The surface this binder covered was mostly a patch of beta strands, where methionine, leucine and aromatic side chains lay beside an exposed glutamate, with proline-bearing loops at the edges. It belonged to the ATP synthase epsilon chain of an Elusimicrobiota bacterium, and the binder was a 116-residue nanobody. None of these binders was made or tested, and all structures and outcomes were computed.

Target sequence: MNKLLLTILTPNRVLVENLEVESITIPAWDGEMCVLPGHIPYMAQLREGILKYKNGTDEEYISIFWGFFEVYKNKVTILAEDANTPKEIDEEKTRQEYQRAKDALISGGKKESMDELEAQMKKMMINLKLMNIRPKKKNN

Starting nanobody: QVQLQESGGGLVQAGGSLRLSCAASGNTSSIFLTGWYRQAPGKEREFVAGITERLTSYADSVKGRFTISRDNAKNTVYLQMNSLKPEDTAVYYCAALLRLRIRLYWGQGTQVTVSS

Predicted structure:
């Protein structure tokens, strides 16, 4: 069976490089899309959301906040400003920070500060959504 | 860093044509994608067209009317806009996505006004 070659880059690291996968589900600007082997050449801006990729029984989920992707001859390149795996997220800390930002937004302030808080809340919300799909195991 | 300079905007009658230019300077070898975005008054900035080394892409609203192209020798990307409509009226921005930084760099914008 043909497979895709997936590469995911962020400014700080190569998160995934030339990984063979059977399918990729991408939060494209105009809506979620699934990329399969044989997909026509295509590029699009990504919106914030959850990227999923599958290979056999292995499914992986990654939060994406902004980016672009290109598919060409079964090679998929994703350029993300920021991306997180479930292992990288401290769920309890994220929930606490989300609540603090929500409280600060309700209290009001400068317009610029409110826009920044709203942006931070969007990122935290996506990371919390990622944890609901793929929760970390409890430590002993 | 990359600097982007747009030119070619102006006032045109509906049905007319304009050609926008985006000249890039600085660290142009790291550009992955060059694109055009537009922002009408009271609306969010939206994608219009983009070009990489391999392919081009267009928003549905401009397919068949707009063509993006590139002259690598001049480090310049063009947007040929044909069959212009009043709803195409906006400030048009050139943007470049750098592969190594994964950061959009923006030009200052050029106004396109299409009168009915």
């Amino acid at each position: 069976m043909n497979k895709l070659l997936l590469t995911i880059l962020t400014p700080n690291r190569v998160l995934v490089e030339n990984l063979e996968v059977e399918s990729i589900t991408i939060p494209a600007w105009d809506g979620e899309m699934c990329v399969l082997p044989g997909h026509i050449p295509y590029m699009a801006q990504l919106r914030e959301g959850i990227l999923k990729y599958k290979n056999g029984t292995d499914e992986e989920y990654i939060s994406i906040f902004w980016g672009f992707f290109e598919v060409y001859k079964n090679k998929v390149t994703i350029l993300a400003e920021d991306a997180n795996t479930p292992k990288e997220i401290d769920e309890e800390k994220t929930r606490q920070e989300y609540q603090r930002a929500k409280d600060a937004l309700i209290s009001g302030g400068k317009k610029e500060s409110m826009d920044e808080l709203e942006a931070q809340m969007k990122k935290m919300m996506i990371n919390l959504k990622l944890m609901n799909i793929r929760p970390k195991k409890k430590n002993n | 860093q990359v600097q982007l300079q747009e030119s070619g905007g102006g006032l045109v009658q509906a049905g007319g044509s304009l050609r926008l230019s985006c000249a890039a300077s600085g660290n142009t070898s790291s550009i992955f994608l060059t694109g055009w975005y537009r922002q009408a008054p009271g609306k969010e900035r939206e994608f219009v067209a983009g070009i990489t080394e391999r392919l081009t892409s267009y928003a549905d609203s401009v397919k068949g009317r707009f063509t993006i192209s590139r002259d690598n020798a001049k480090n310049t990307v063009y947007l040929q806009m044909n069959s212009l409509k009043p709803e195409d009226t906006a400030v048009y921005y050139c943007a470049a996505l750098l592969r190594l930084r994964i950061r959009l760099y923006w030009g200052q914008g050029t106004q396109v006004t299409v009168s009915s």

Residues are numbered sequentially along each chain, without an antibody numbering scheme. Each mutant was built from the running best, initially the starting nanobody, and compared with it.

The first mutant combined G50Y and S57D in CDR2. Gly50 had grazed the target's Met43, while Ser57 lay against that methionine and hydrogen-bonded to its backbone. The predicted result was far worse, with no reliable binding pose. Tyrosine may have crowded the site, or aspartate may have buried a charge.

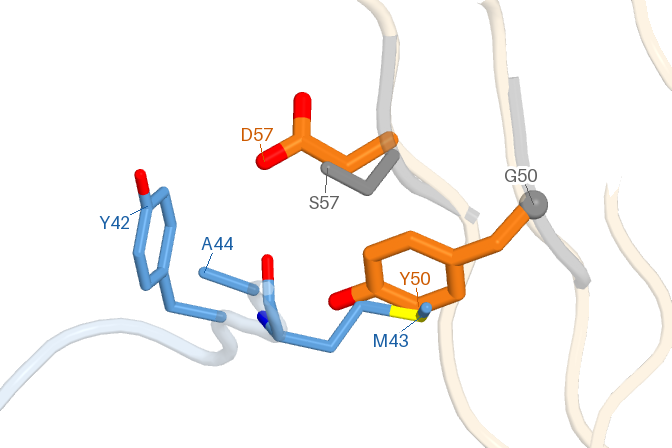
G50Y and S57D overlaid on the earlier pose near target Tyr42, Met43 and Ala44, with old side chains gray, new ones orange and target residues blue. The close-ups each come from a single predicted structure, whose polar contacts are dashed; the text follows the consensus of the predictions, so the two can differ.

L97Y and L104S changed two CDR3 leucines. Both had rested on the target's Trp66 and Phe68, and Leu97 also met its Leu79. Following these mutations, the modelled complex was far less stable and had no clear pose. Adding hydroxyls and shortening one side chain plausibly spoiled a greasy contact.

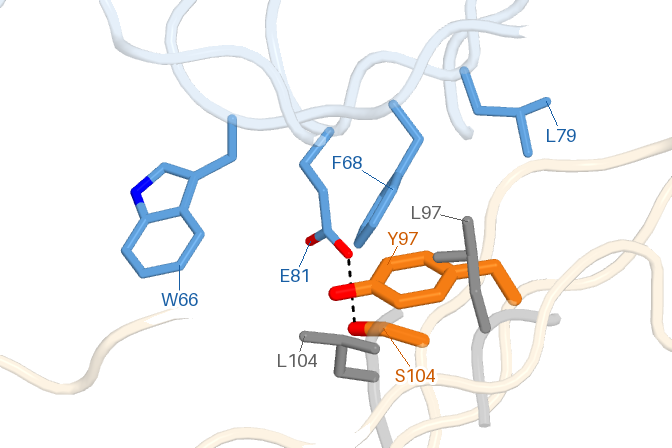
L97Y and L104S beside target Trp66, Phe68, Leu79 and Glu81.

R54K came paired with S57Y. In CDR2, Arg54 had formed a salt bridge with the target's Glu70 and leaned on its Tyr72, while Ser57 held the Met43 backbone. This variant was predicted to be a far weaker binder and could not be placed with confidence. Lysine kept the charge, so suspicion fell more on the bulky tyrosine.

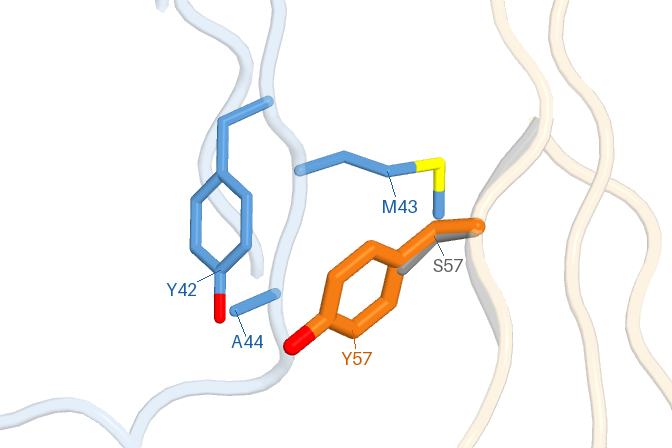
S57Y overlaid on the earlier pose near target Tyr42, Met43 and Ala44.

F32S, L55W and R99Y touched all three loops. Phe32 in CDR1 had contacted the target's Glu70 and Leu79, Leu55 in CDR2 its Pro41, Tyr42, Met43 and Glu70, and Arg99 in CDR3 had just brushed its Leu9. The computed verdict was greatly reduced binding. No dependable pose emerged, perhaps because one ring was lost and two were added where they fitted poorly.

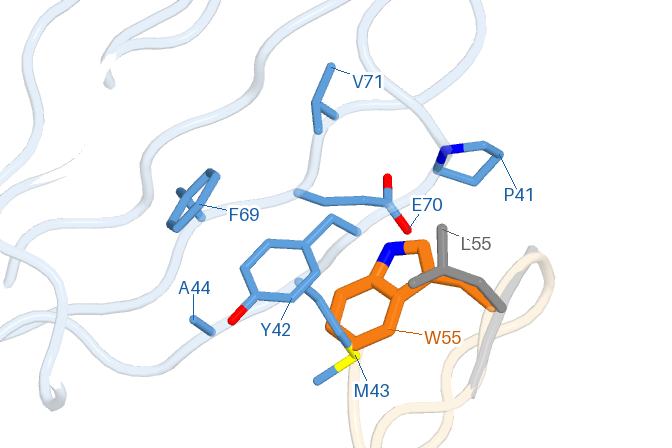
L55W overlaid on the earlier pose near target Pro41, Tyr42, Met43 and Glu70.

L55D and I102E replaced Leu55, on the target's Pro41 to Met43 stretch, and CDR3's Ile102, which had nestled among target Leu9, Thr10, Pro11, Leu79 and Ala80. Predicted affinity fell steeply, and the pose became uncertain. Both carboxylates would have faced largely nonpolar surroundings, and Asp55 might also have repelled the target's Glu70.

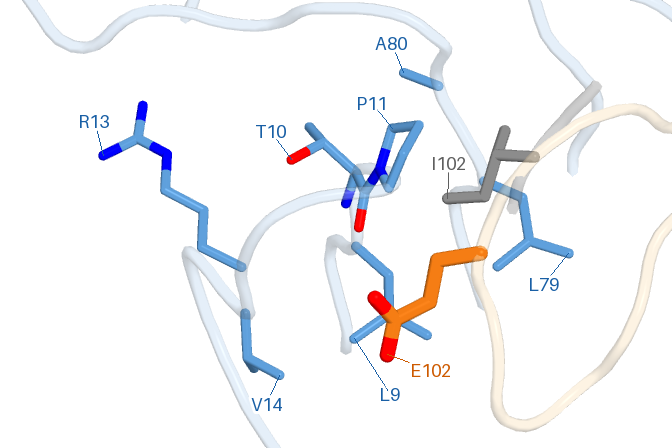
I102E among target Leu9, Thr10, Pro11, Leu79 and Ala80.

S57A, L97F and I102L altered the serine on the target's Met43, the leucine on its Trp66 and Phe68, and the isoleucine by its Pro11. The prediction came out worse than the running best, with no trustworthy pose. The CDR3 swaps stayed hydrophobic, so shape may have mattered, although the missing serine hydroxyl could equally have been responsible.

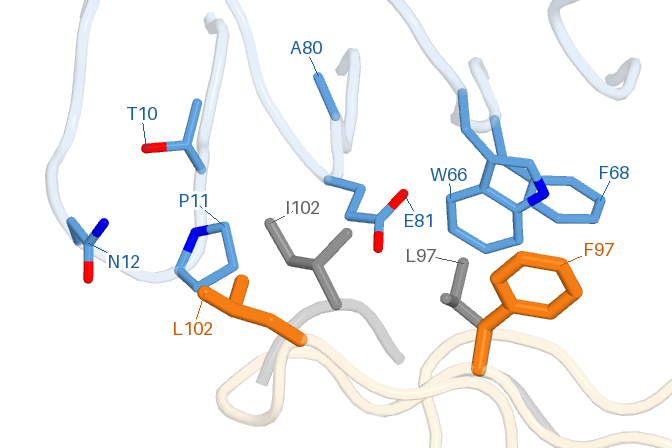
I102L and L97F overlaid on the earlier pose near target Pro11, Trp66, Phe68 and Ala80.

I51V and R54H both lay in CDR2. Ile51 had made no consistent target contact, and Arg54 supplied the salt bridge to Glu70. With these mutations the complex was predicted to be more stable, and the mutant became the running best. Val51 lightly touched the target's Met43, while His54 settled against its Glu70 and Tyr72. The salt bridge was evidently dispensable, perhaps because a compact ring fitted there well.

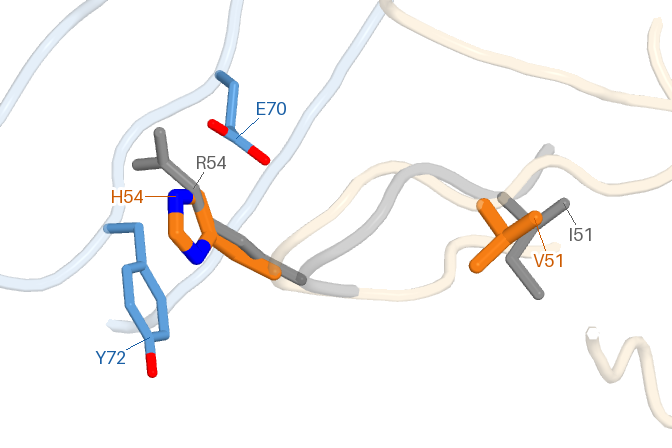
R54H and I51V, with target Glu70 and Tyr72.

L33V and L55F came next. Leu33 in CDR1 had spanned the target's Met43 and Phe68, and Leu55 still covered Pro41 to Met43 and Glu70. Set against the running best, the variant was modelled as a far weaker binder, lacking a credible pose. As with tryptophan, a large ring at binder position 55 may have been too much.

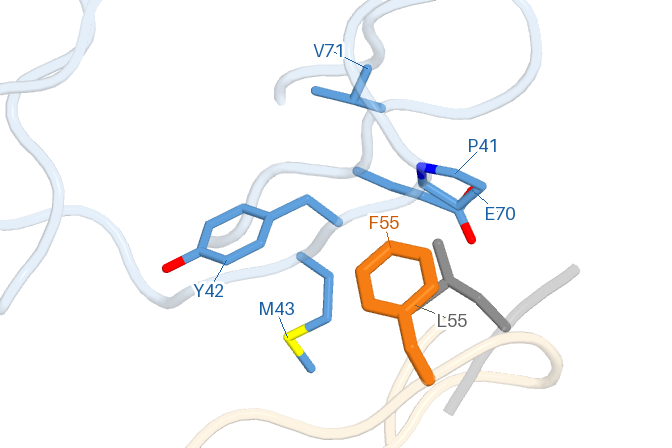
L55F beside target Pro41, Tyr42, Met43 and Glu70.

L55A and S57N changed that same leucine and the nearby serine, which at this stage simply lay against the target's Met43. The verdict was improved predicted binding, and both mutations were carried forward. Ala55 kept the Pro41 to Met43 contacts but let go of Glu70. Asn57 hydrogen-bonded to the target's Tyr42 and Met43 backbone, and the binder's Leu104 regained contact with Phe68. The smaller residue may have let the loop settle where the amide could reach both partners.

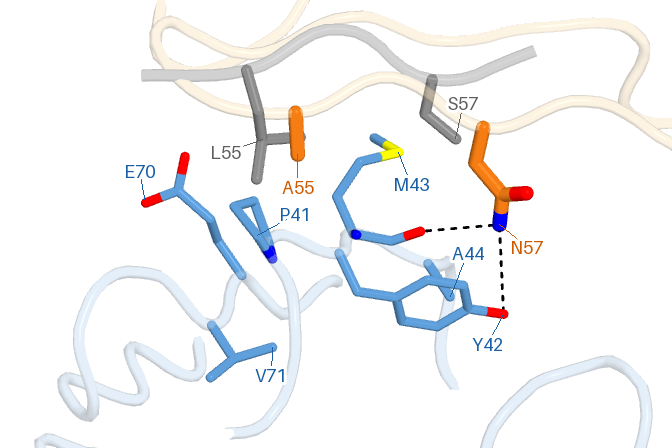
L55A and S57N near target Pro41, Tyr42, Met43 and Glu70.

H54R, N57S and R101N followed. His54 was by then hydrogen-bonded to the target's Glu70 and Asn57 to its Tyr42 and Met43, while Arg101 in CDR3 had no regular partner. Affinity was predicted to fall. Arg54 restored the salt bridge and Asn101 stayed clear of the target. Ser57 kept the backbone bond but lost the one to Tyr42, a possible source of the decline.

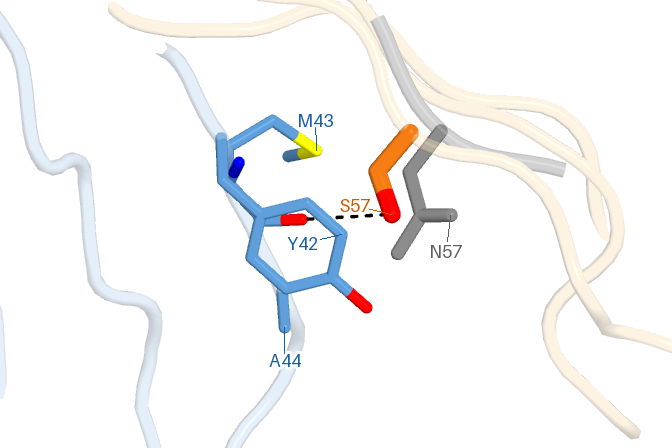
N57S beside target Tyr42, Met43 and Ala44.

H54R, A55L and I102V changed the histidine on the target's Glu70 and Tyr72, the alanine on Pro41 to Met43, and the isoleucine by Pro11. This mutant was computed to be worse. Arg54 touched only Tyr72, Leu55 reached Glu70 again, and Val102 kept all of isoleucine's partners. The binder's Thr52 lost Met43, suggesting that the longer CDR2 side chains had shifted the loop.

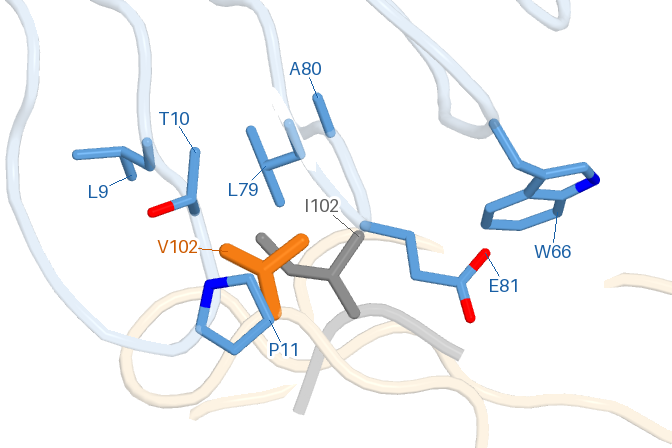
I102V among target Leu9, Thr10, Pro11, Leu79 and Ala80.

L33V, R101P and I102V involved the leucine between the target's Met43 and Phe68, the unengaged arginine, and the isoleucine by Pro11. The resulting complex was predicted to be more stable and became the running best. Val33 kept both partners, Val102 gave up only Ala80, and Pro101 made no lasting contact. The binder's Phe32 gained target Phe68 and Phe69, and its framework Phe47 gained Phe68, though Leu104 lost Phe68 and Ala55 lost Pro41. Shorter side chains may have let the rings approach, and proline may have stiffened CDR3. Each valine had also appeared in a losing mutant, so context seemed to matter.

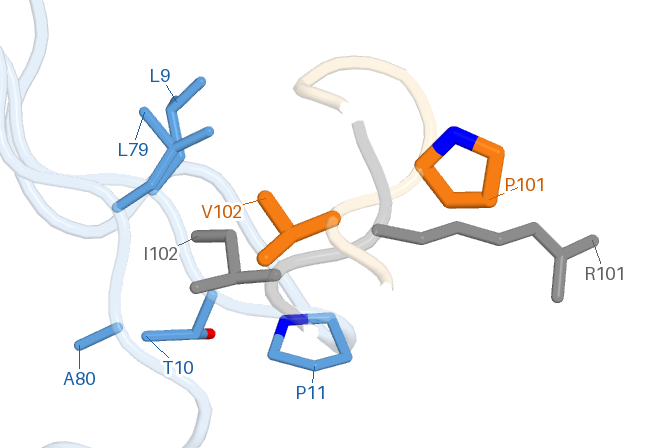
I102V and R101P, with the old binder overlaid on the new pose, near target Leu9, Thr10, Pro11, Leu79 and Ala80.

F32L and L104I changed Phe32, now spread across the target's Phe68, Phe69, Glu70, Thr77 and Leu79, and Leu104, resting on its Trp66. The variant was a weaker binder in the prediction. Ile104 held Trp66, but Leu32 retained only Leu79, and the binder's His54 lost a backbone hydrogen bond to Glu70. Leucine probably could not cover as much strand as the ring had.

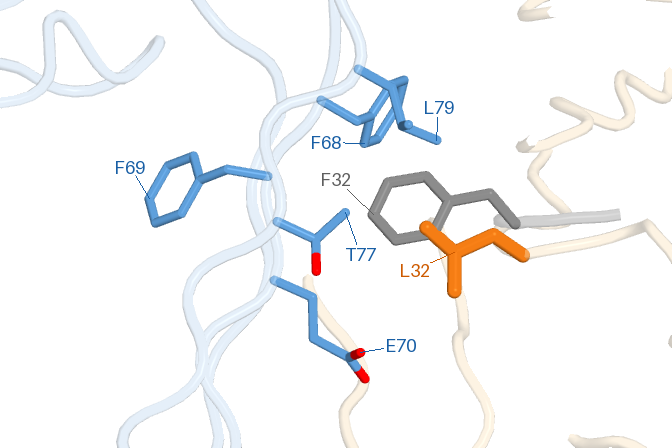
F32L facing target Phe68, Phe69, Glu70, Thr77 and Leu79.

F32D and A55V altered the same ring and the alanine on the target's Tyr42 and Met43. The modelled verdict was sharply reduced binding. Asp32 touched only Leu79, while Val55 extended to Pro41 and Glu70. His54 lost its backbone bond and packing with Glu70, and new CDR3 contacts with target Leu9 and Pro11 did not compensate. Trading a broad ring for a charge near Glu70 was a likely cost.

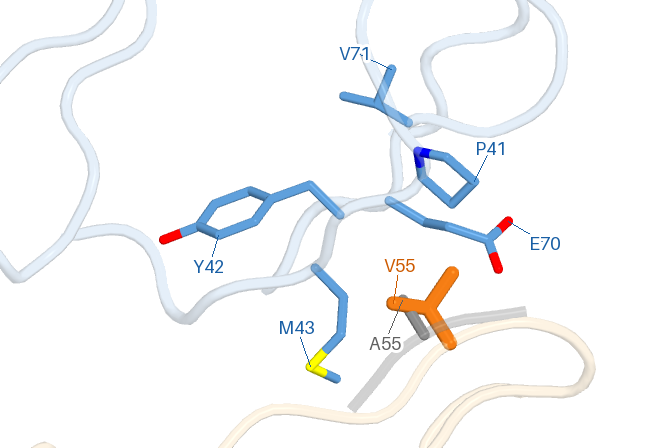
A55V near target Pro41, Tyr42, Met43 and Glu70.

A55L and V102I restored two starting residues, replacing the alanine on the target's Tyr42 and Met43 and the valine on its Leu9 to Pro11 and Leu79. Predicted affinity dropped relative to the running best. Ile102 found no new partners. Leu55 added Pro41, Glu70 and Tyr72, but the binder's Thr52 lost its packing on Glu70, His54 its backbone bond, and Phe32 its contact with Phe69. The extra bulk apparently displaced useful neighbors.

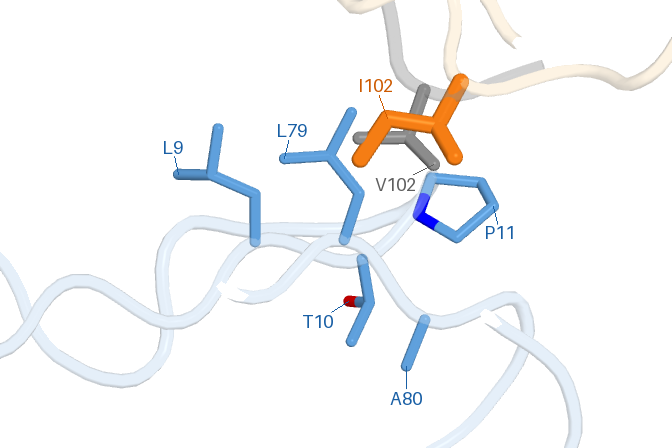
V102I among target Leu9, Thr10, Pro11, Leu79 and Ala80.

The best design overall carried L33V, I51V, R54H, L55A, S57N, R101P and I102V. It was predicted to bind far better than the start, with a confidently modelled interface.

Final nanobody: QVQLQESGGGLVQAGGSLRLSCAASGNTSSIFVTGWYRQAPGKEREFVAGVTEHATNYADSVKGRFTISRDNAKNTVYLQMNSLKPEDTAVYYCAALLRLPVRLYWGQGTQVTVSS

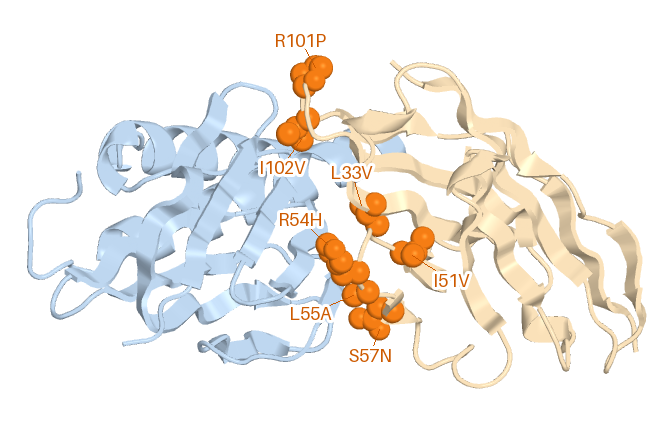
The final complex, with the target pale blue, the binder pale orange and the side chains changed from the start as orange spheres.

Every mutant combined several mutations, so these preferences remained inferences. The predictions favored a hydrophobic core on the binder: a broad ring at 32 over the target's Phe68, Phe69 and Leu79, Val33 and Phe47 on Phe68, leucines at 97 and 104 on Trp66, and Val102 by Leu9 and Pro11. Around it they favored compact hydrogen-bonding residues, with Thr52 and His54 meeting Glu70 and Asn57 meeting the Met43 backbone, plus a small alanine at 55. Framework Tyr37 bonded to target Gln45, while Asp60 remained near the like-charged target Asp30. The predictions disfavored mutants that shrank position 32, put large rings at 50, 55 or 57, or introduced acids at 32, 55, 57 or 102.